Q: A tryptophan sits in a loop of our target, the endoribonuclease L-PSP from Pseudomonadota, at a site it shares with several acidic residues. The binder is an antibody Fv.

The target sequence is: MSQITRIGTTARWSDVVIHNGTLYVVEVPATLEADLQSQTREVLTSLTRLLEENGSGVDKIVMATIYLKEIGDIAAFNELWDAWLPAGTAPVRCCVQARLAHDDYKVEIQLTAAV

The starting design is: VH: EVQLVQSGAEVKKPGESLKISCKGSGYISTNVKYGWVRQMPGKGLEWMGDIVLLSLKTYYSEKFKVQVTISADKSISTAYLQWSSLKASDTAMYYCARNRKRNLHQYPYWGQGTLVTVSS VL: DIVMTQTPLSLSVTPGQPASISCRSSQSLVNSNGYTFLHWYLQKPGQSPQLLIYEASWRGEGVPDRFSGSGSGTDFTLKISRVEAEDVGVYYCMQSKRRPYTFGQGTKVEIK

Modelled complex:
């Protein structure tokens, strides 16, 4: 019997959900005044910690969806993303422009990872 | 459940240094901000500044930016408020407060407060 | 800095009667996505502040439905439909649209 583990649960969302050996996580920046690069570093650093604290890791990411406020930022985003990934471990990936829930978010990342 | 536990009350003399703490317990996302709020005796609430826990980036209200130092230790989810030289006018209750992540629910979590008394 | 002005500064209410508190900001608290960065807190005697209303109109966790918030732009109202003894304290509005974050002066609510 597989249980659903929920971490950081509010009435509207959970920070992390684990089910059937799969971890689901979404992260947003904390520093709204910061540029795309700084916000991306915040999000990637937070995702690393959330993955590792829950039996996963950056090398275990299966699927990633990246939402950018401005698609013109994709090259700057990719520079940080590519450096963050261990060699040979890139997930399936989608990177799209979206209007995000907070006007000052420049990036939001959704991941699915193996545990 | 997120809980913020502050260090205990302090009685100090003018000119002494002080560092008070605010430790988050329960589930703590590192992608959060800790704020410090002063309440002078019989007065209202004054926002002093905040720190982004993950980046350690600090922001101060102009009134407080040379008066105090805000810092944090992200490995133990603890924020600090610090004076190098206390004045009698620093006598107040000091609260820490934390946002819920995603920046949409400002300060749903508050510490119990730290009373700082500075007198000769 | 965005200035927050509350009225009245003191309010004495018969139990079971409604109360209304106004908060006005010197600048709009609404961003281009329509989010409102105005929050209400209650500080009961001897306690830490607690969140009542976030984003002008949404009740915080565990907050009774007799509390409601309304308004937009620069003018906001907190209403208590029926004041109870446990509602005594000082009510603050706060803006979080722009640093430094700022509070209103507080409205002391008492039972007469």

How do they meet?

A: Every structure and outcome here comes from prediction, and none from measurement. Numbering is sequential along each chain. That tryptophan, target W13, lies against VH R100 and R102. VH K101 forms salt bridges with target D15 and E27, while VH Y27 hydrogen-bonds to target D15, and VH N31 to target E27 and the V28 backbone. VL mainly meets the target loop from R99 to D103. This design is our first baseline.

Q: What does VH L104->P do?

A: The prediction is about level, so the baseline stays. The leucine, in CDR-H3, has no lasting contact with the target, whereas proline rests against target L32. That added contact brings no evident benefit by itself.

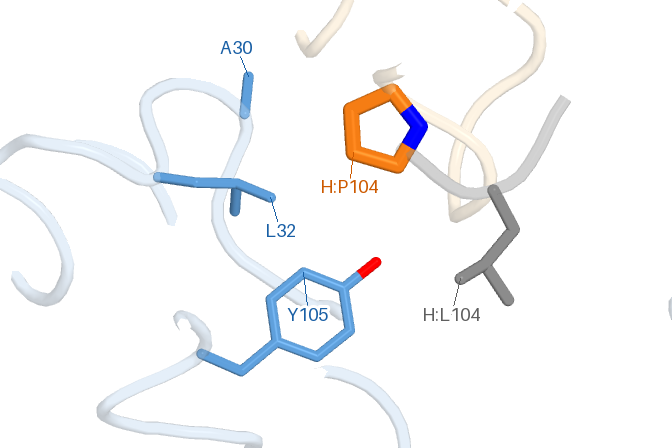
VH L104->P is shown near target A30, L32 and Y105, with the old binder laid onto the new pose, the old side chain gray, the new one orange and target residues blue. Each close-up shows one of several predicted models, with close polar atoms joined by dashes; the discussion ignores those that don't recur across predictions.

Q: And VL Y35->R?

A: It is predicted to impair binding greatly, and is dropped. The tyrosine only grazes target A101, yet with arginine the model finds no reliable placement for the antibody. A flexible, charged side chain may suit this spot poorly, though so slight an original contact does not explain the size of the effect.

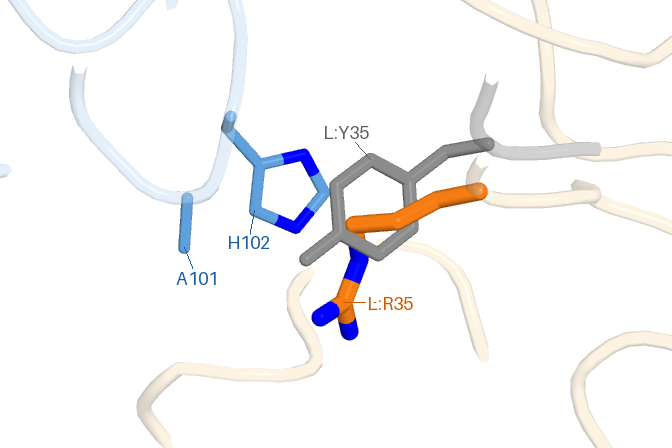
VL Y35->R is shown with target A101 and H102.

Q: What about VH T30->S / VH N31->H / VL F37->Q?

A: This design comes out far behind in the prediction, and the baseline holds. Beforehand, VH T30 touches target R49, VH N31 hydrogen-bonds to target E27 and the V28 backbone, and VL F37 lies against target H102. Afterward, the complex is too uncertain to read. Histidine may fail to reproduce the asparagine's bonds, but no single change can be blamed.

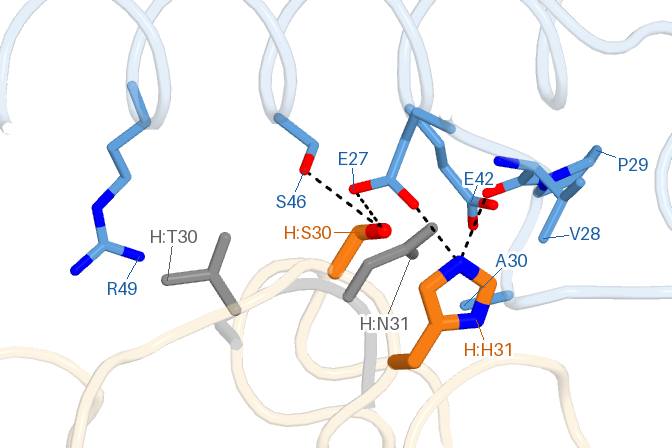
VH T30->S / VH N31->H appears with target E27, V28, A30 and R49.

Q: How does VH N103->Q fare?

A: The predicted effect is neutral, and asparagine stays. It makes no steady target contact in the baseline, while glutamine, one methylene longer, reaches target W13. Simply touching the tryptophan from here seems to add little.

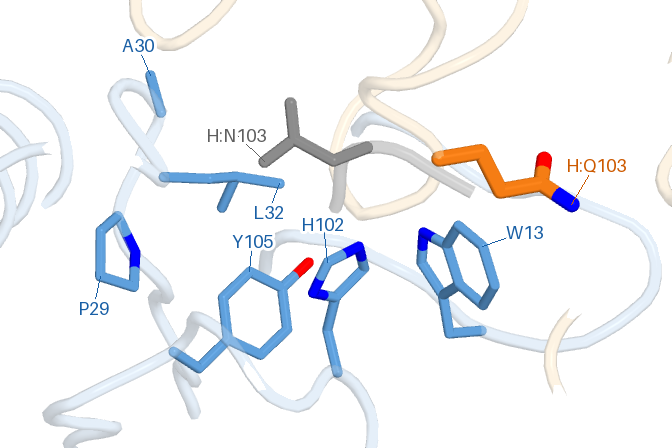
VH N103->Q is drawn among target residues including W13, L32 and Y105.

Q: What happens with VH T30->R / VL N31->W / VL F37->L?

A: The combination is computed to be unfavorable and is set aside. In the baseline, VH T30 meets target R49, VL N31 brushes target H102 and D103, and VL F37 contacts that same histidine. The new design has no dependable docked structure. Arginine might repel target R49, or the VL changes might spoil the fit around target H102; the effects cannot be separated.

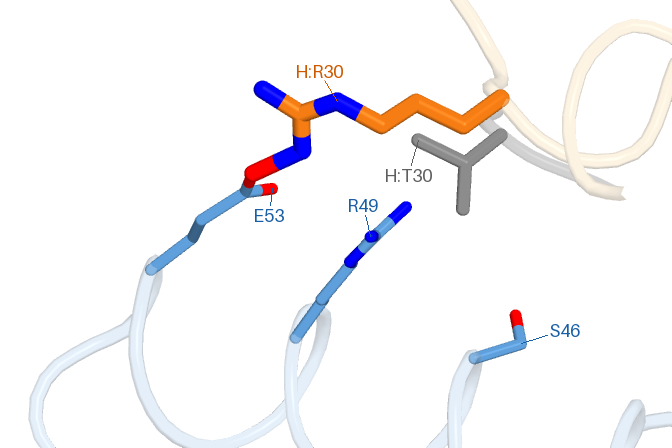
VH T30->R is shown beside target S46, R49 and E53.

Q: And VH L54->N / VH L104->P / VH H105->F?

A: This design is predicted to improve binding and becomes the baseline. VH L54 lies against target T45 and S46; asparagine keeps the T45 contact and hydrogen-bonds to the target E42 backbone. VH positions 104 and 105, previously without steady contacts, now both meet target L32, and the phenylalanine also reaches target H102.

Elsewhere, VH N31 gains a hydrogen bond to the target E42 backbone, VL N33 bonds to target D103, and VL Y35 settles against target H102. Proline alone is neutral, so the gain probably needs at least one of its companions.

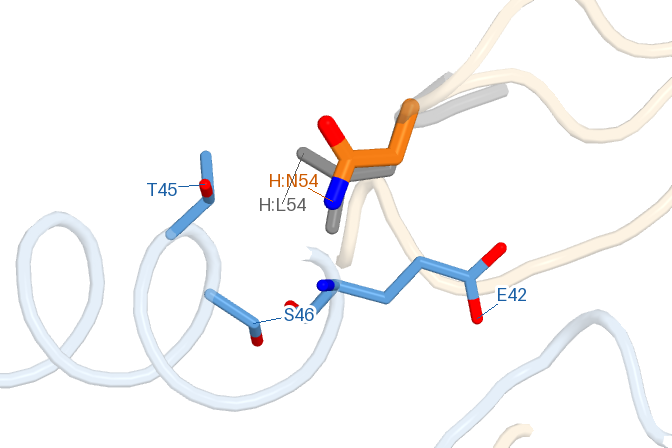
VH L54->N appears with target E42, T45 and S46.

Q: What comes of VH I28->M / VH K57->S / VH R102->V?

A: It is much less likely to bind, by the model, and none of it is kept. VH I28 only skims target R49, and VH K57 touches target T31. VH R102 is far more involved: it lies against target W13, V26 and V28, makes backbone-mediated hydrogen bonds with target V26 and Y105, and pairs with the charge of target E108. No trustworthy complex emerges after the changes. Valine lacks arginine's reach and charge, making it the likeliest cause, though it is not tested alone.

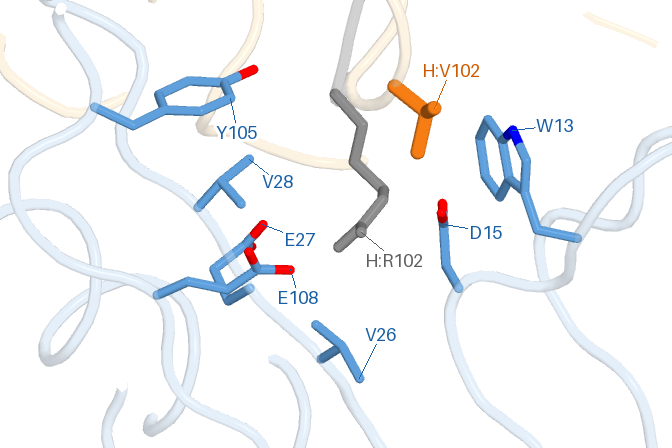
VH R102->V is drawn with target residues including W13, V26, V28, Y105 and E108.

Q: What does VH T30->I do?

A: The predicted effect is strongly positive, and this becomes the baseline. Threonine contacts target R49, while isoleucine covers both S46 and R49 on that target helix. Both side chains branch at the beta carbon, but isoleucine has an ethyl group in place of the hydroxyl. The extra nonpolar surface plausibly fits better against the helix and the arginine's hydrocarbon stem.

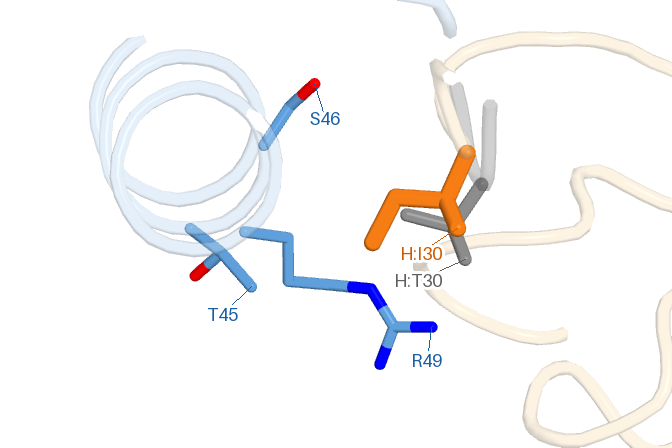
VH T30->I is shown with target T45, S46 and R49.

Q: How about VH N31->Y / VH N54->G / VH K101->H?

A: That is computed to be highly unfavorable, so the baseline stands. VH N31 hydrogen-bonds to the target backbone at V28 and E42, VH N54 also bonds to the E42 backbone, and VH K101 forms salt bridges with target D15 and E27. With all three replaced, the antibody cannot be placed with confidence. Losing the amides and the positive charge could undo this polar network, but each change's share is unknown.

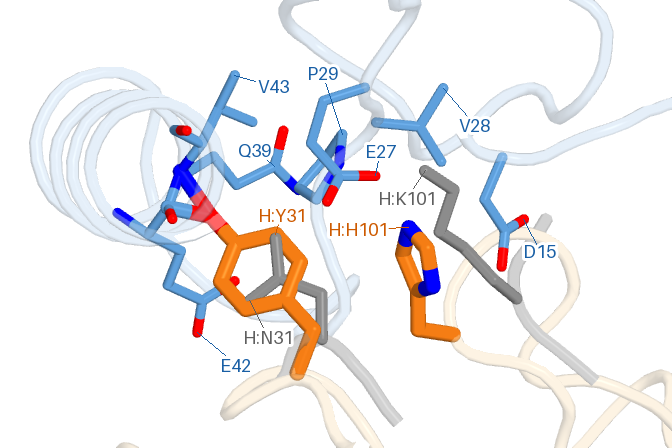
VH N31->Y / VH K101->H appears with target D15, E27, V28 and E42.

Q: And VH S55->T?

A: It comes out roughly even in the prediction, and serine remains. The serine lightly touches target T31 and E42. Threonine, with its extra methyl, sits more fully against E42, while VL S32 loses its hydrogen bond to target D103. A small hydroxyl-bearing substitute appears to be tolerated.

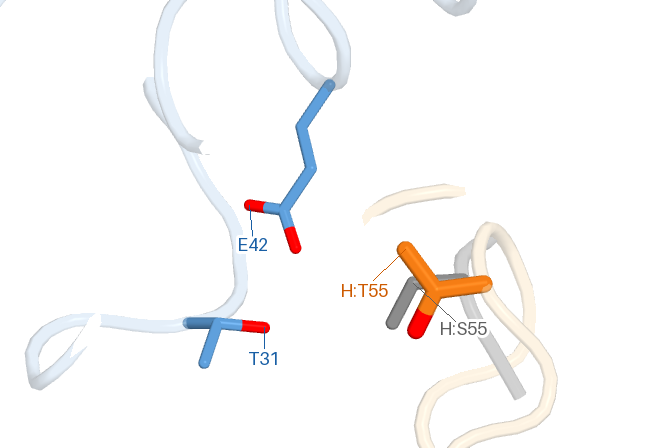
VH S55->T is shown near target T31 and E42.

Q: What is the effect of VL Y35->I?

A: Predicted binding is essentially unchanged, so tyrosine stays. Either side chain rests against target H102, suggesting that neither the ring nor its hydroxyl is required. Taken with the arginine result, this points to a preference for uncharged packing surface.

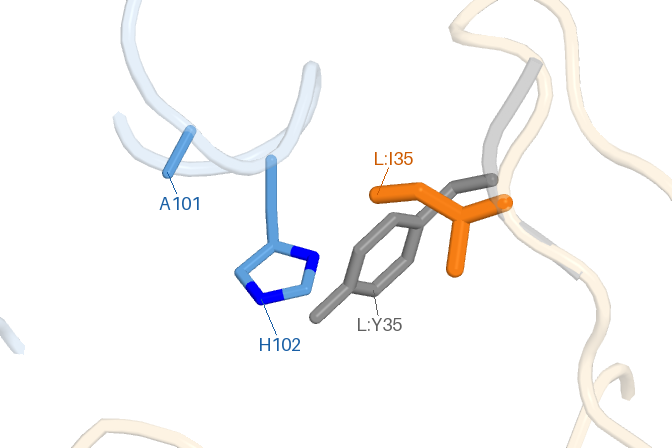
VL Y35->I is drawn beside target A101 and H102.

Q: How does VH K57->Y fare?

A: It comes out ahead in the prediction and is carried forward as the baseline. Lysine now scarcely reaches target T31, whereas tyrosine lies against it. Nearby, VH V52 gains contact with target A30 and T31, and VH N54 with target E42. The broad, rigid ring may help seat CDR-H2 as a whole.

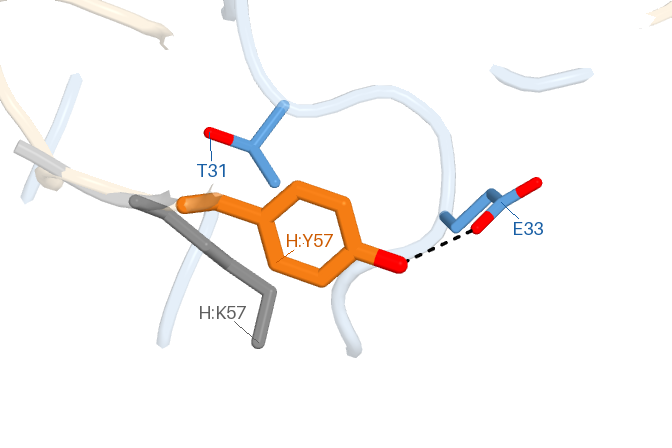
VH K57->Y appears with target T31 and E33.

Q: What about VH N54->D?

A: The predicted effect is strongly negative, and asparagine is retained. Its hydrogen bond to the target E42 backbone disappears, leaving aspartate only brushing target E42 and T45. VH N31 also loses its bond to that backbone, and VH I30 comes away from target T45 and S46. New contacts between VH R102 and target V26 do not compensate. Aspartate has nearly the same shape, so the likely trouble is chemical: its side chain lacks the amide's hydrogen-bond donor and puts a negative charge beside a glutamate.

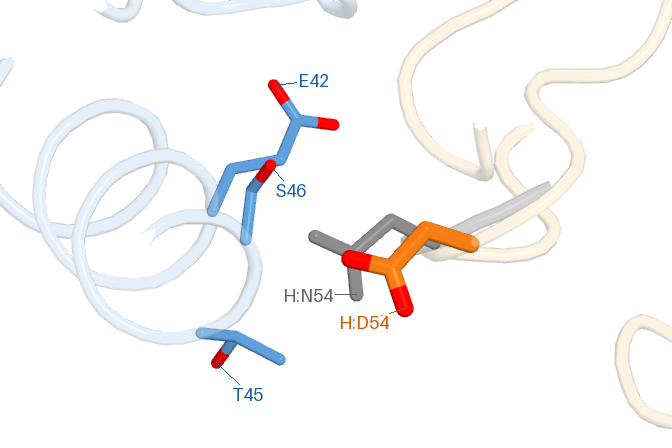
VH N54->D is shown with target E42, T45 and S46.

Q: And VH I28->T?

A: It is about as likely to bind, by the model, and the baseline is unaltered. Isoleucine and threonine each just graze target R49, which may be why the difference in polarity matters so little.

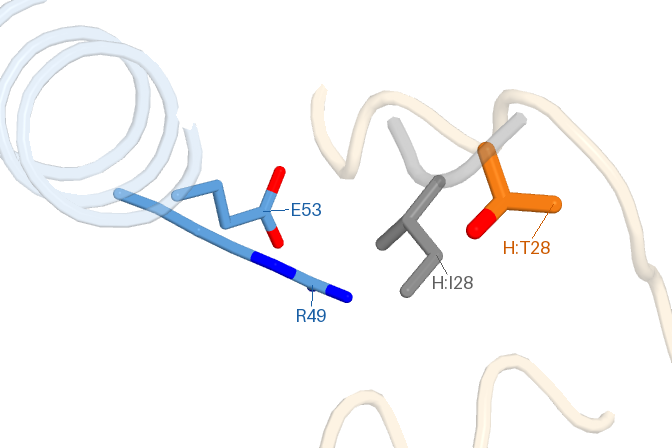
VH I28->T is drawn near target R49 and E53.

Q: What happens with VH F105->H?

A: This return to the starting residue is computed to be neutral, and phenylalanine stays. Its contacts with target L32 and H102 become marginal with histidine, but VH P104 picks up both, perhaps compensating. Hydrogen bonds from VH S55 to target E42 and from VL N33 to the target A101 backbone are lost without evident cost. By inference, VH L54->N looks the likeliest source of the earlier three-change gain.

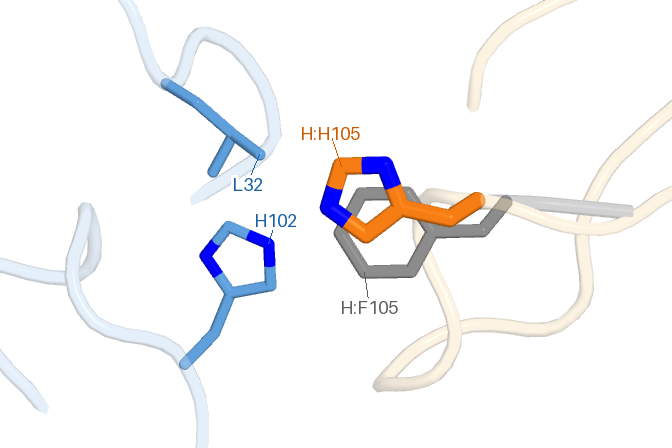
VH F105->H appears beside target L32 and H102.

Q: What does VH S55->M do?

A: It is predicted to impair binding and is not adopted. In this baseline, serine hydrogen-bonds to target T31 and E42. Methionine touches target R41 and E42 but makes neither bond. VH N54 also loses its packing against target E42, and VH N103 against target W13, although VH R102 gains contacts with target V26. Since threonine is tolerated on an earlier baseline, small size and a hydroxyl seem to suit this position.

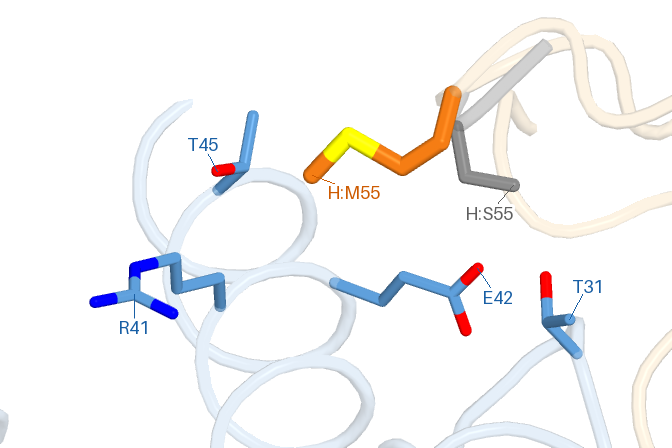
VH S55->M is shown with target T31, R41, E42 and T45.

Q: And VH Y57->R / VH K101->Q / VL Y35->H?

A: This design comes out behind in the prediction, leaving the baseline in place. At VH 57, contact with target T31 gives way to a hydrogen bond with target S38, and VH V52 and N54 lose the packing that accompanies the tyrosine. VH Q101 still touches target D15 but cannot form salt bridges with it or with target E27. VL H35 keeps contact with target H102 and adds a bond to the target A101 backbone. The lost charge pairing and looser CDR-H2 could each contribute.

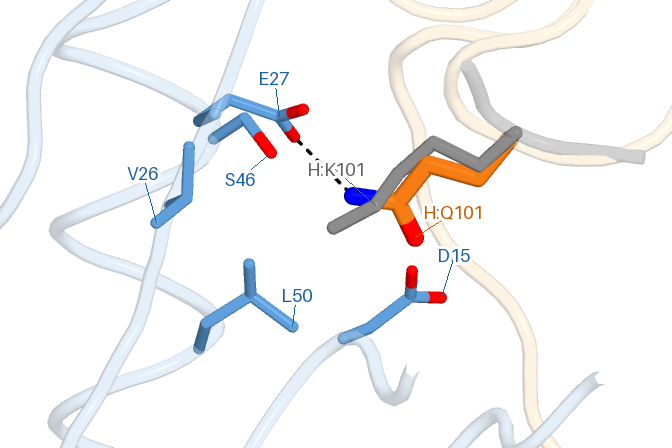
VH K101->Q is drawn with target residues including D15, V26 and E27.

Q: Which design is best overall?

A: It carries VH T30->I / VH L54->N / VH K57->Y / VH L104->P / VH H105->F, with VL unchanged. It comes out far ahead of the start in the prediction, and its interface is modelled with confidence.

Its sequence is: VH: EVQLVQSGAEVKKPGESLKISCKGSGYISINVKYGWVRQMPGKGLEWMGDIVLNSLYTYYSEKFKVQVTISADKSISTAYLQWSSLKASDTAMYYCARNRKRNPFQYPYWGQGTLVTVSS VL: DIVMTQTPLSLSVTPGQPASISCRSSQSLVNSNGYTFLHWYLQKPGQSPQLLIYEASWRGEGVPDRFSGSGSGTDFTLKISRVEAEDVGVYYCMQSKRRPYTFGQGTKVEIK

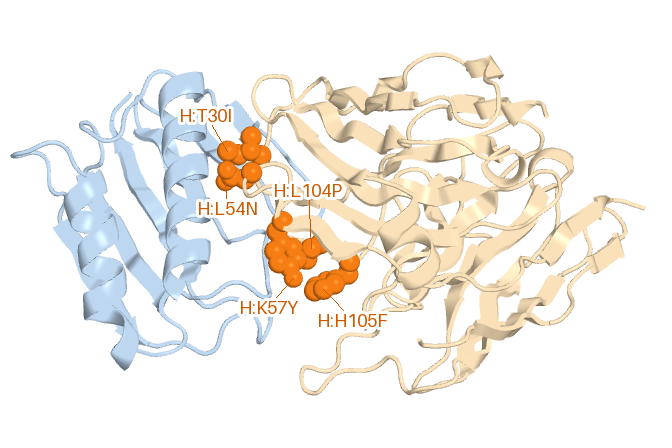
The whole final complex is shown with the target pale blue, the binder pale orange and the side chains that differ from the start as orange spheres.

Q: What does this target want from a binder?

A: The predictions favor a branched nonpolar side chain at VH 30, against target T45, S46 and R49, and tyrosine at VH 57, against target T31. Beside target E42 they favor a neutral amide at VH 54 and a small hydroxyl residue at VH 55. Either tyrosine or isoleucine serves at VL 35, against target H102. Single changes support each of these preferences.

They also favor keeping VH N31 for the target backbone, VH K101 for target D15 and E27, and VH R102 for target W13 and E108, though that evidence comes from contacts and combined changes. VH 28, 103, 104 and 105 tolerate the single changes tried. The things to avoid, by the model, are an acid at VH 54, a long side chain without a hydroxyl at VH 55, arginine at VL 35, and combinations that strip away the positive charges facing the target's acidic residues.